Binding this site on a DUF1285 domain-containing protein from Pseudomonadota poses a mixed chemical problem. Aliphatic side chains, aromatic rings and proline-bearing loops lie among arginines and glutamates, so a partner meets oily and charged surfaces side by side. The binder here is a helical minibinder of 76 residues.

Target sequence: MSSADDLLSLLEKADKDEQGLPPVEQWKPQRHADIDMRIARDGTWFYEGSPIERERMVALFSTILLREGEDFFLITPVEKLRIQVDDAPFVAGEVQQVDGKLVFTTNVGSHVVASAEHPIRVATDPETGEPSPYITVRKNLEALIGRSAFYQLIDWGREEGGRLLVESGGERFELGALEE

Starting binder: MDAEELKEVAEDLIELFRSLGEDEDEEEFEKKAKKILKKLDKVEVDEEGEEKLKKFLRKLLEEMVEFFREKRRRRR

In silico complex, binder last:
């Protein structure tokens, strides 16, 4: 178990991560192209079919991700490069509860506090009923919450009106229905 | 003007990144990377957005060089 100082530092890291992003919203590239890059459901990045194993490179690329509807891109000042994303562009494999807040750690080493700006949502497969939990990392980019982290959320959850809810910083997020 | 030079560096970096999937020798890749770094370092910026872009492009170039070196070492 991390010390209280270690856990509080996670909150500070989440703030720093947001402030250090490149200004992609100011870029208005005139060219559009495809690049053979894929983000798998487990968060692995592939370039021309081979995994990119250098974590810092993946983390840098993740800062220039752009989502438009169901399409994903890497954006630069000169080009918008379409990529493939199998599910979500990030994976949140760990969660900690710090001072009443839920702090997720993504596969690129960034930290996200669940909040109104970074909500948790759970999608349910209409055929299988299987839940797929997500957290908004920034804007409309989401992380798929890993199984272990999701079970931890469930353990922290409270039933209200037949629904399982978790709380983070005074915001409530539904994890699913309990009645069946 | 300086914004146009940053765009040129970004374009050069995209082309260099695409060459990582090709059978390029180490000397030619590093020569191209050095040229891009030289061009980038000459760009003078006076806006926060341009400073952030220049910093990002330098970090990306550094990581691409290390990625190429690691890939070549594994194939040796």
């Amino acid at each position: 178990m991390s010390s209280a100082d270690d856990l509080l530092s996670l909150l500070e890291k989440a703030d720093k991560d947001e402030q250090g992003l490149p200004p992609v919203e100011q870029w208005k590239p005139q060219r559009h192209a495809d690049i053979d890059m894929r983000i798998a459901r487990d968060g692995t990045w592939f370039y021309e079919g081979s995994p990119i194993e250098r974590e810092r490179m993946v983390a840098l690329f993740s800062t220039i991700l752009l989502r438009e509807g169901e399409d994903f891109f890497l954006i630069t000042p000169v080009e918008k490069l379409r990529i493939q994303v199998d599910d979500a562009p990030f994976v949140a494999g760990e969660v900690q509860q710090v001072d009443g807040k839920l702090v997720f750690t993504t596969n690129v080493g960034s930290h996200v506090v669940a909040s109104a700006e970074h909500p948790i949502r759970v999608a349910t497969d209409p055929e299988t009923g299987e839940p797929s939990p997500y957290i908004t990392v920034r804007k409309n980019l989401e992380a798929l919450i890993g199984r272990s982290a999701f079970y931890q959320l469930i353990d922290w959850g409270r039933e209200e009106g037949g629904r399982l809810l978790v709380e983070s910083g005074g915001e409530r997020f539904e994890l699913g229905a309990l009645e069946e | 003007m300086d914004a146009e030079e940053l765009k040129e560096v970004a374009e050069d970096l995209i082309e260099l990144f695409r060459s990582l999937g090709e059978d390029e020798d180490e000397e030619e890749f590093e020569k191209k990377a050095k040229k891009i770094l030289k061009k980038l370092d000459k760009v003078e910026v006076d806006e926060e957005g341009e400073e952030k872009l220049k910093k990002f492009l330098r970090k990306l170039l550094e990581e691409m060089v290390e990625f190429f070196r690691e890939k070549r070492r594994r194939r040796r």

Nothing here is measured at the bench; all structures and effects on binding are computed. Each design is built from and compared with the reference, the best binder so far, which is initially the starting sequence. Replacements always refer to the binder.

What is the expected binding outcome of A10M, in helix 1?

Prediction: Probably much weaker binding. A10 only grazes target P77 and V78, and with methionine there the binder cannot be placed reliably. The longer side chain may be hard to fit among its present neighbours. The starting binder remains the reference.

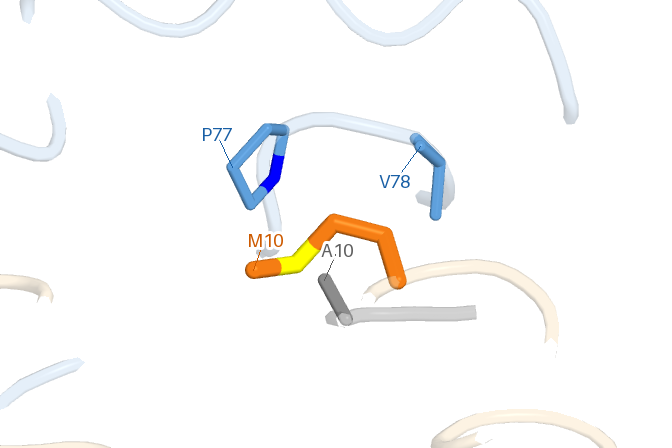
A10M near target P77 and V78, with the variant laid onto the reference pose, the old side chain gray, the new one orange and target residues blue. Throughout, dashed lines are the polar contacts of just the one model drawn; the text counts only contacts that most of the models share.

Does K59D/E70D, in helix 3, raise, lower or preserve binding?

Prediction: It raises modelled binding greatly. D59 lies against target L60 as the lysine did, and D70 keeps the salt bridge to target R54. Target M57 gains contact with binder M64 and loses it with binder F17. Trading a positive charge for a negative one plausibly suits a surface bearing R54 and R56, though neither replacement is tested alone. Both are carried forward.

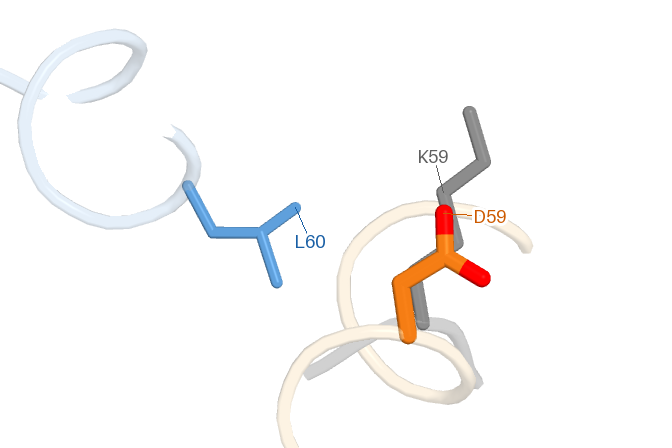
K59D beside target L60.

Is L53Q/F56V/D59A, in helix 3, enhancing, neutral or detrimental to affinity?

Prediction: Strongly detrimental. In the reference, L53 rests on target W27 and P77, F56 on target P22, L60 and I64, and D59 on target L60. The variant has no dependable binding pose and is dropped. It probably gives up too much nonpolar surface, although the lost charge may also matter.

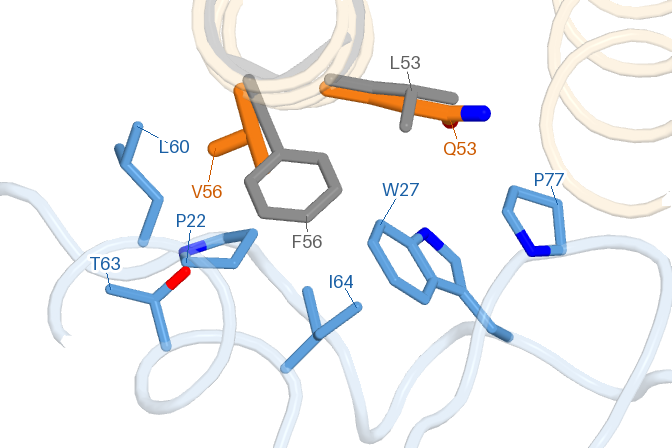
F56V and L53Q with target P22, W27, L60, T63, I64 and P77.

Suppose F17M/D59P is introduced, in helices 1 and 3. What happens to binding?

Prediction: Expected binding falls sharply, so the reference stands. M17 keeps the phenylalanine's contacts with target I35 and F61 and adds a backbone hydrogen bond to target Y47, but no longer packs against M37 or Y47. P59 still touches target L60, while binder E63 loses that residue and binder K7 loses target P77. Proline lacks the amide hydrogen a helix relies on, making it the likelier culprit.

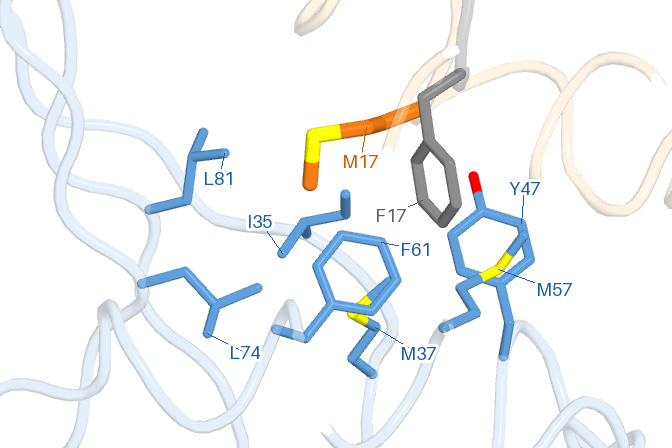
F17M among target residues including I35, M37, Y47, M57 and F61.

Is binding better after F17L/F67H/R74K, spanning helices 1 and 3, or not?

Prediction: Better, yes. L17 retains target I35 and F61, gives up packing with M37 and Y47, and makes a backbone hydrogen bond to Y47. H67 only brushes target R54 and M57, which F67 covered, and K74 preserves the salt bridge to target E53. Elsewhere, binder R18 pairs with target E79 and binder L20 reaches target Y47. These gains may outweigh the lighter packing and the approach of binder K55 to the like-charged target R56. This design becomes the reference.

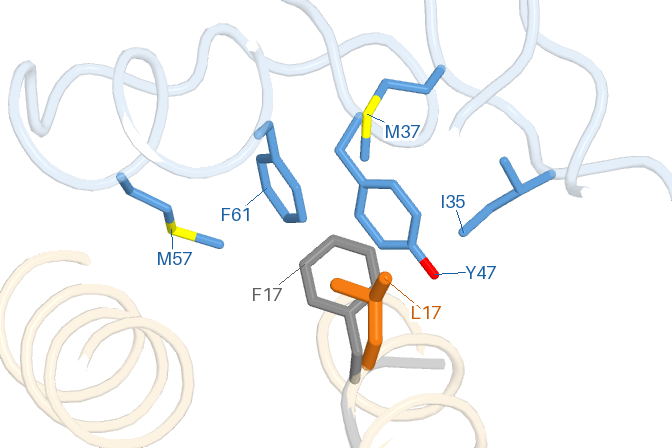
F17L with target I35, M37, Y47, M57 and F61.

If K7A were built into helix 1, would it beat the reference?

Prediction: Probably not; it would fall far short. K7 lies along target P77 and V78, whereas A7 ends up against target R56 and M57 because the binder docks differently. The lysine's long hydrocarbon stem may help locate helix 1, and it is retained.

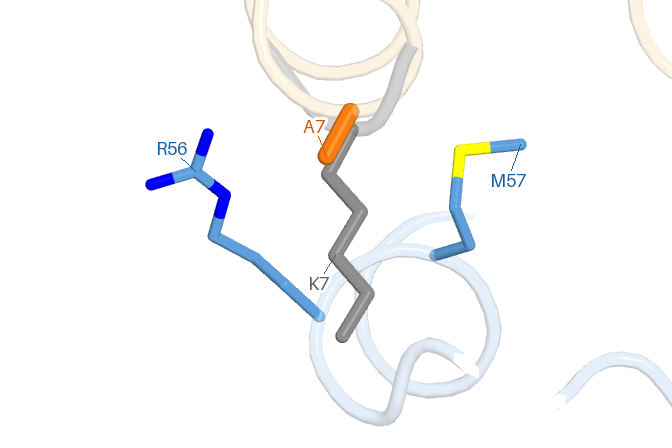
K7A near target R56 and M57, with the old binder laid onto the new pose.

What outcome is expected from L20R/L60Q/E66D, in helices 1 and 3?

Prediction: Greatly diminished binding. In the reference, binder L20 meets target Y47, binder L60 meets target L60 and F61, and binder E66 meets target R54. The variant adopts another pose: R20 lies by target W27 and P77, Q60 skims target T76, E79 and L81, and D66 has no lasting partner. Making two interface leucines polar probably undermines the original fit. None of these is kept.

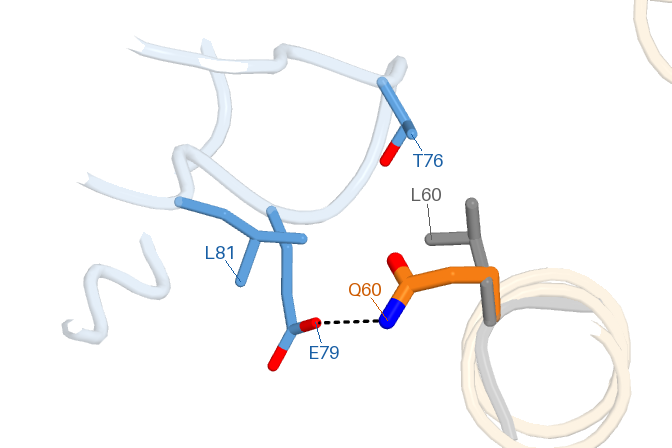
L60Q near target T76, E79 and L81, with the old binder superposed on the new pose.

Does E63Q, in helix 3, raise, lower or preserve binding?

Prediction: It lowers computed binding severely. E63 forms a salt bridge with target R54 and nestles against R56, M57 and L60; with Q63, no trustworthy pose emerges. Glutamine is nearly the same size but neutral, which suggests that the charge itself matters beside these arginines. E63 stays.

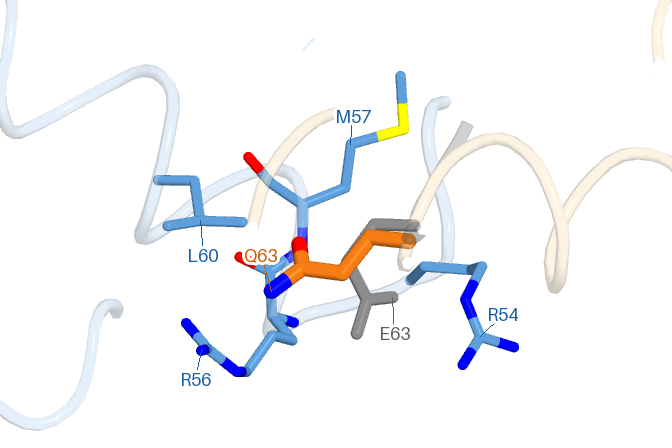
E63Q with target R54, R56, M57 and L60, the variant overlaid on the reference pose.

How should L17K, in helix 1, be classified: enhancing, neutral or detrimental?

Prediction: Highly detrimental. L17 sits against target I35 and F61, with a backbone hydrogen bond to Y47, and the lysine variant finds no convincing placement. The likely cost is stripping water from a charged amine on a hydrophobic patch. The reference is unchanged.

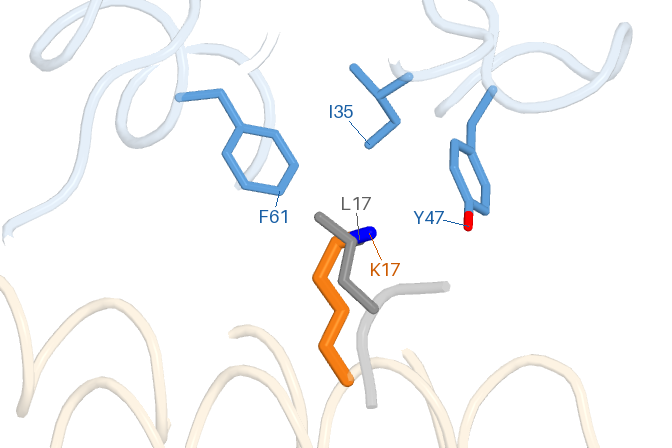
L17K with target I35, Y47 and F61.

What happens to binding when R18F/L53I/F56T is introduced across helices 1 and 3?

Prediction: Modelled binding drops steeply. F18 packs against target I35 and L81 and keeps a backbone hydrogen bond to Y47, but forfeits the arginine's salt bridge to E79 and hydrogen bond to the D34 backbone. I53 keeps target W27 and trades P77 for P23. T56 holds target P22 but loses L60 and I64. Both polar and nonpolar losses could contribute, and the design is set aside.

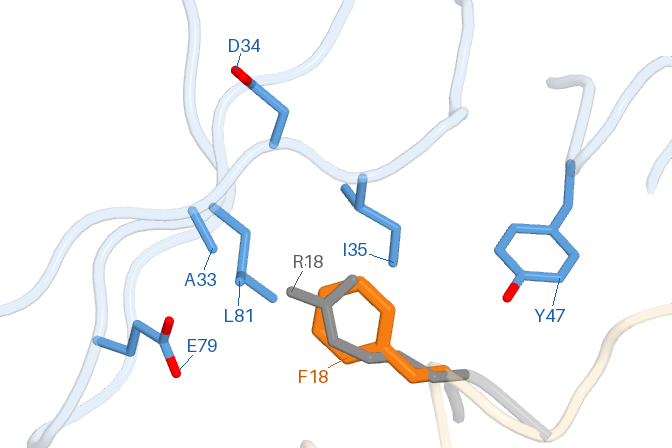
R18F with target A33, D34, I35, Y47, E79 and L81.

Is binding better after R18I alone, in helix 1?

Prediction: No, it is expected to be far worse. I18 makes only glancing contact with target Y47 and E79, and the arginine's hydrogen bonds and salt bridge are gone. In this reference, a branched hydrocarbon apparently cannot stand in for those polar links. R18 is retained.

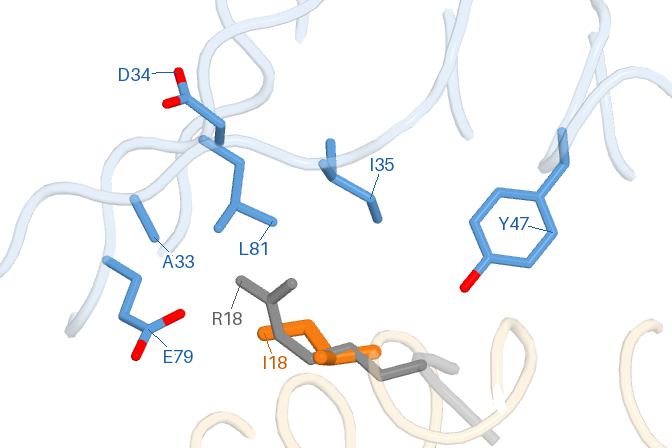
R18I amid target A33, D34, I35, Y47, E79 and L81.

Would F56V alone, in helix 3, outperform the reference?

Prediction: Probably not; it would fall short. F56 spans target P22, L60 and I64, while valine reaches only P22. Binder I14 picks up target L81 and binder K52 picks up G20 and P22, but these seem not to repay the loss of the ring's reach. F56 stays.

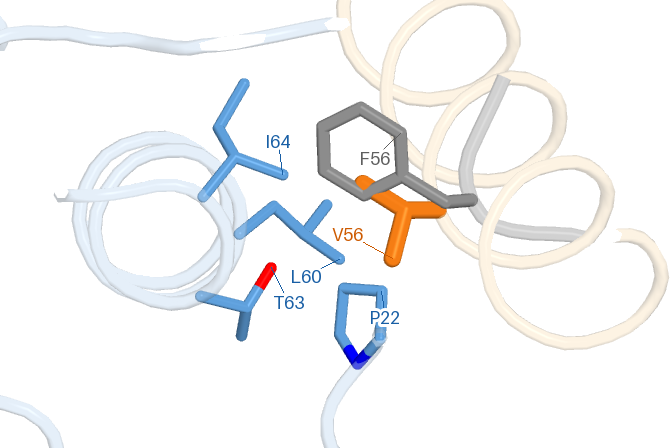
F56V with target P22, L60, T63 and I64.

What is the expected outcome of G21Q, in the loop after helix 1?

Prediction: Probably unchanged binding. Glycine scarcely meets target Y47 and E48, whereas glutamine lies against both and hydrogen bonds to the Y47 backbone. The added contacts bring no evident benefit, perhaps because ordering a flexible polar side chain has its own cost. The replacement is not adopted.

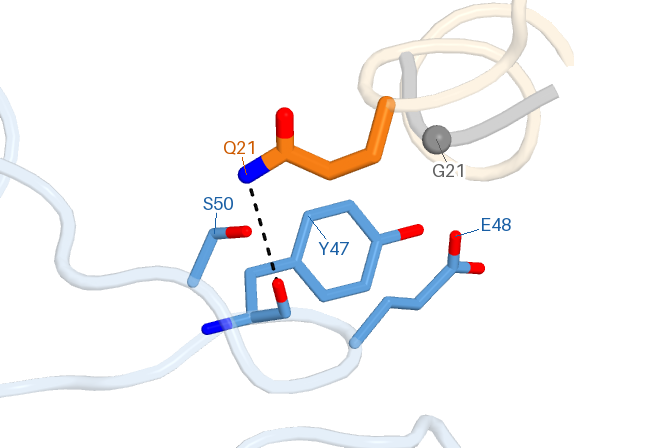
G21Q beside target Y47, E48 and S50.

Does F68H, in helix 3, raise, lower or preserve binding?

Prediction: It raises computed binding. Neither phenylalanine nor histidine touches the target consistently here, so the contacts do not explain the gain. F68H joins the reference.

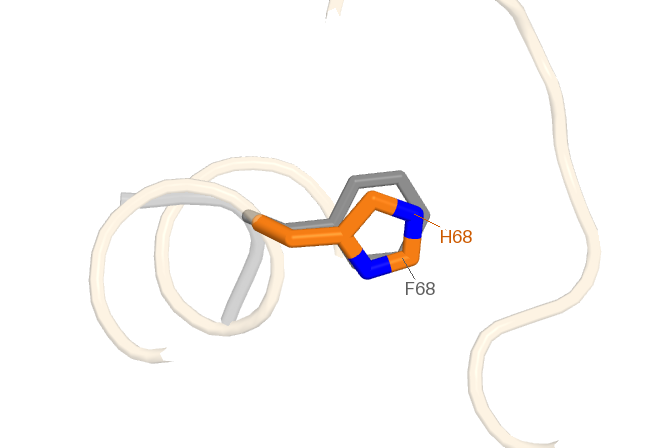
F68H, with no target residue near enough to be drawn.

Is G21P/D25P/K52I/L61T, which alters two loop positions and two in helix 3, enhancing, neutral or detrimental?

Prediction: Enhancing. P21 settles against target Y47 and E48, which glycine hardly reached. I52 meets target G20 and P22, replacing the lysine's contact with P23 and hydrogen bond to the Q19 backbone. Binder positions 25 and 61 have no regular partner before or after. Target Y47 gains packing from binder L17 and loses its backbone hydrogen bond with binder R18. A stiffer loop and new nonpolar contacts may help, but no single replacement can be credited. All four are carried forward.

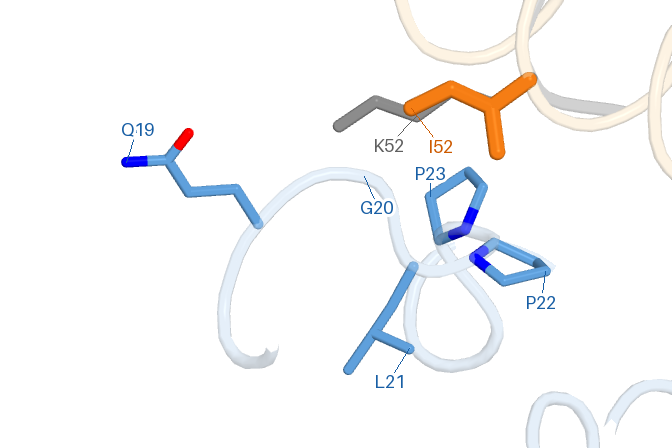
K52I along target Q19, G20, L21, P22 and P23.

Suppose A10M/I14L/R76Q is made, in helix 1 and at the C terminus. What happens to binding?

Prediction: Expected binding stays about level, and the reference holds. M10 lies against target T76, P77 and V78, while L14 only brushes T76, E79 and their neighbours, loosening the isoleucine's packing. Binder position 76 stays unengaged. Binder R18 loses its bond to target D34, and binder L53 loses target P77. Methionine, damaging alone in the starting binder, is tolerated here, possibly because I14L or the intervening replacements make room.

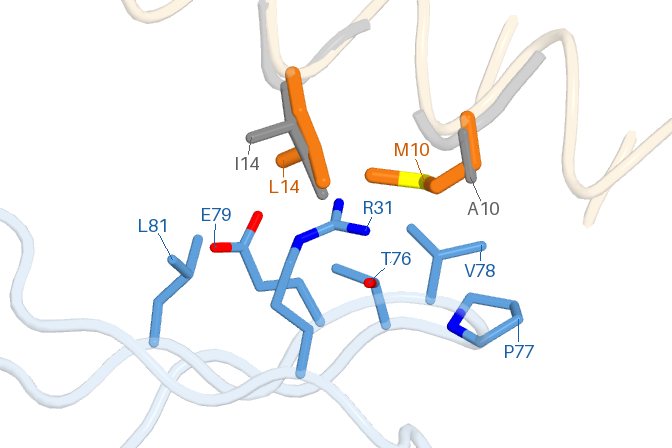
I14L and A10M with target R31, T76, P77, V78, E79 and L81.

Is binding better after D2S/L17F/H67Y, affecting the N-terminal loop and helices 1 and 3?

Prediction: Not better; about the same. F17 adds target M37 and M57 to the leucine's contacts, and Y67 adds target I52 and R54 to the histidine's contact with M57. Binder position 2 remains off the interface. The extra aromatic surface appears unnecessary in this combination, and the design is not kept.

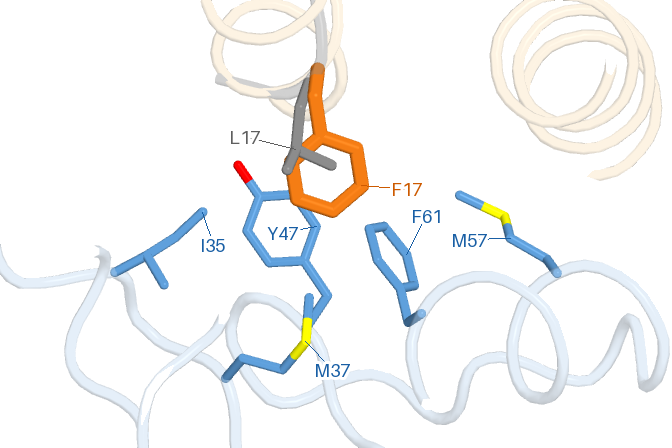
L17F among target I35, M37, Y47, M57 and F61.

Assuming R18N/I52N/K55E were built into helices 1 and 3, would it beat the reference?

Prediction: Probably not; they would be about even. N18 loses the hydrogen bond to the target D34 backbone and only skims I35 and Y47. N52 keeps target G20 and exchanges P22 for L21, also bonding to its backbone. E55 has no steady partner but removes a positive charge near target R56. Gains may offset losses, so R18 is not indispensable in every setting. The reference stands.

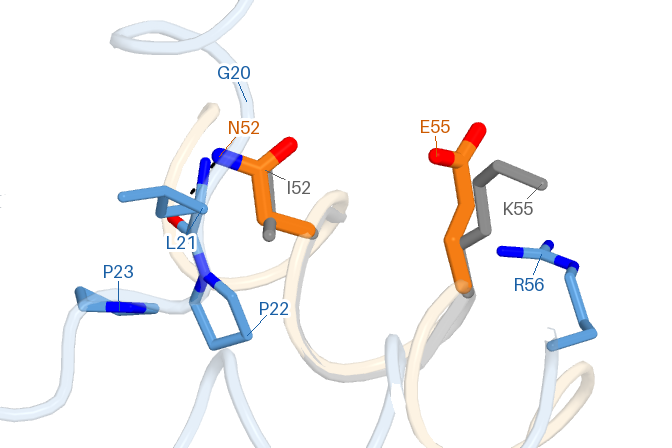
I52N and K55E with target G20, L21, P22, P23 and R56.

The best design overall carries F17L/G21P/D25P/K52I/K59D/L61T/F67H/F68H/E70D/R74K. It is predicted to bind far better than the starting binder, through a confidently modelled interface.

Final binder: MDAEELKEVAEDLIELLRSLPEDEPEEEFEKKAKKILKKLDKVEVDEEGEEILKKFLRDLTEEMVEHHRDKRRKRR

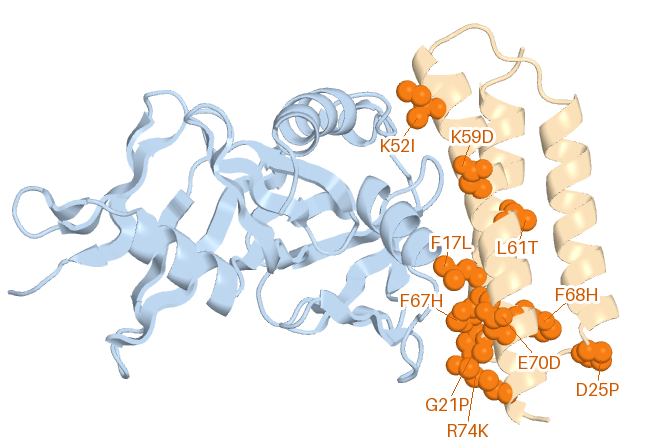
The whole final complex, with the target pale blue, the binder pale orange and side chains that differ from the start as orange spheres.

Against this target, the predictions favor a hydrophobic centre. Binder position 17 suits leucine or phenylalanine against target I35 and F61, and position 56 a large ring that reaches target L60 and I64. Binder leucines 20, 53 and 60 cover target Y47, W27 and F61 respectively, though none is tested alone. Binder K7 and I14 line the target loop from T76 to V78, and binder P21 and I52 add nonpolar contacts with other loops.

Around that centre, the predictions favor complementary charges. Acidic side chains on helix 3, most clearly E63 and also D59 and D70, face target R54 and R56. Binder E11 pairs with target R31, binder K74 with target E53, and binder R18 offers a hydrogen bond to the target D34 backbone. The changes to avoid are neutralizing binder E63, placing lysine at 17, shrinking K7 or F56, making 18 hydrophobic and, less certainly, making the interface leucines polar or putting proline within helix 3. Extra contact alone does not ensure better predicted binding.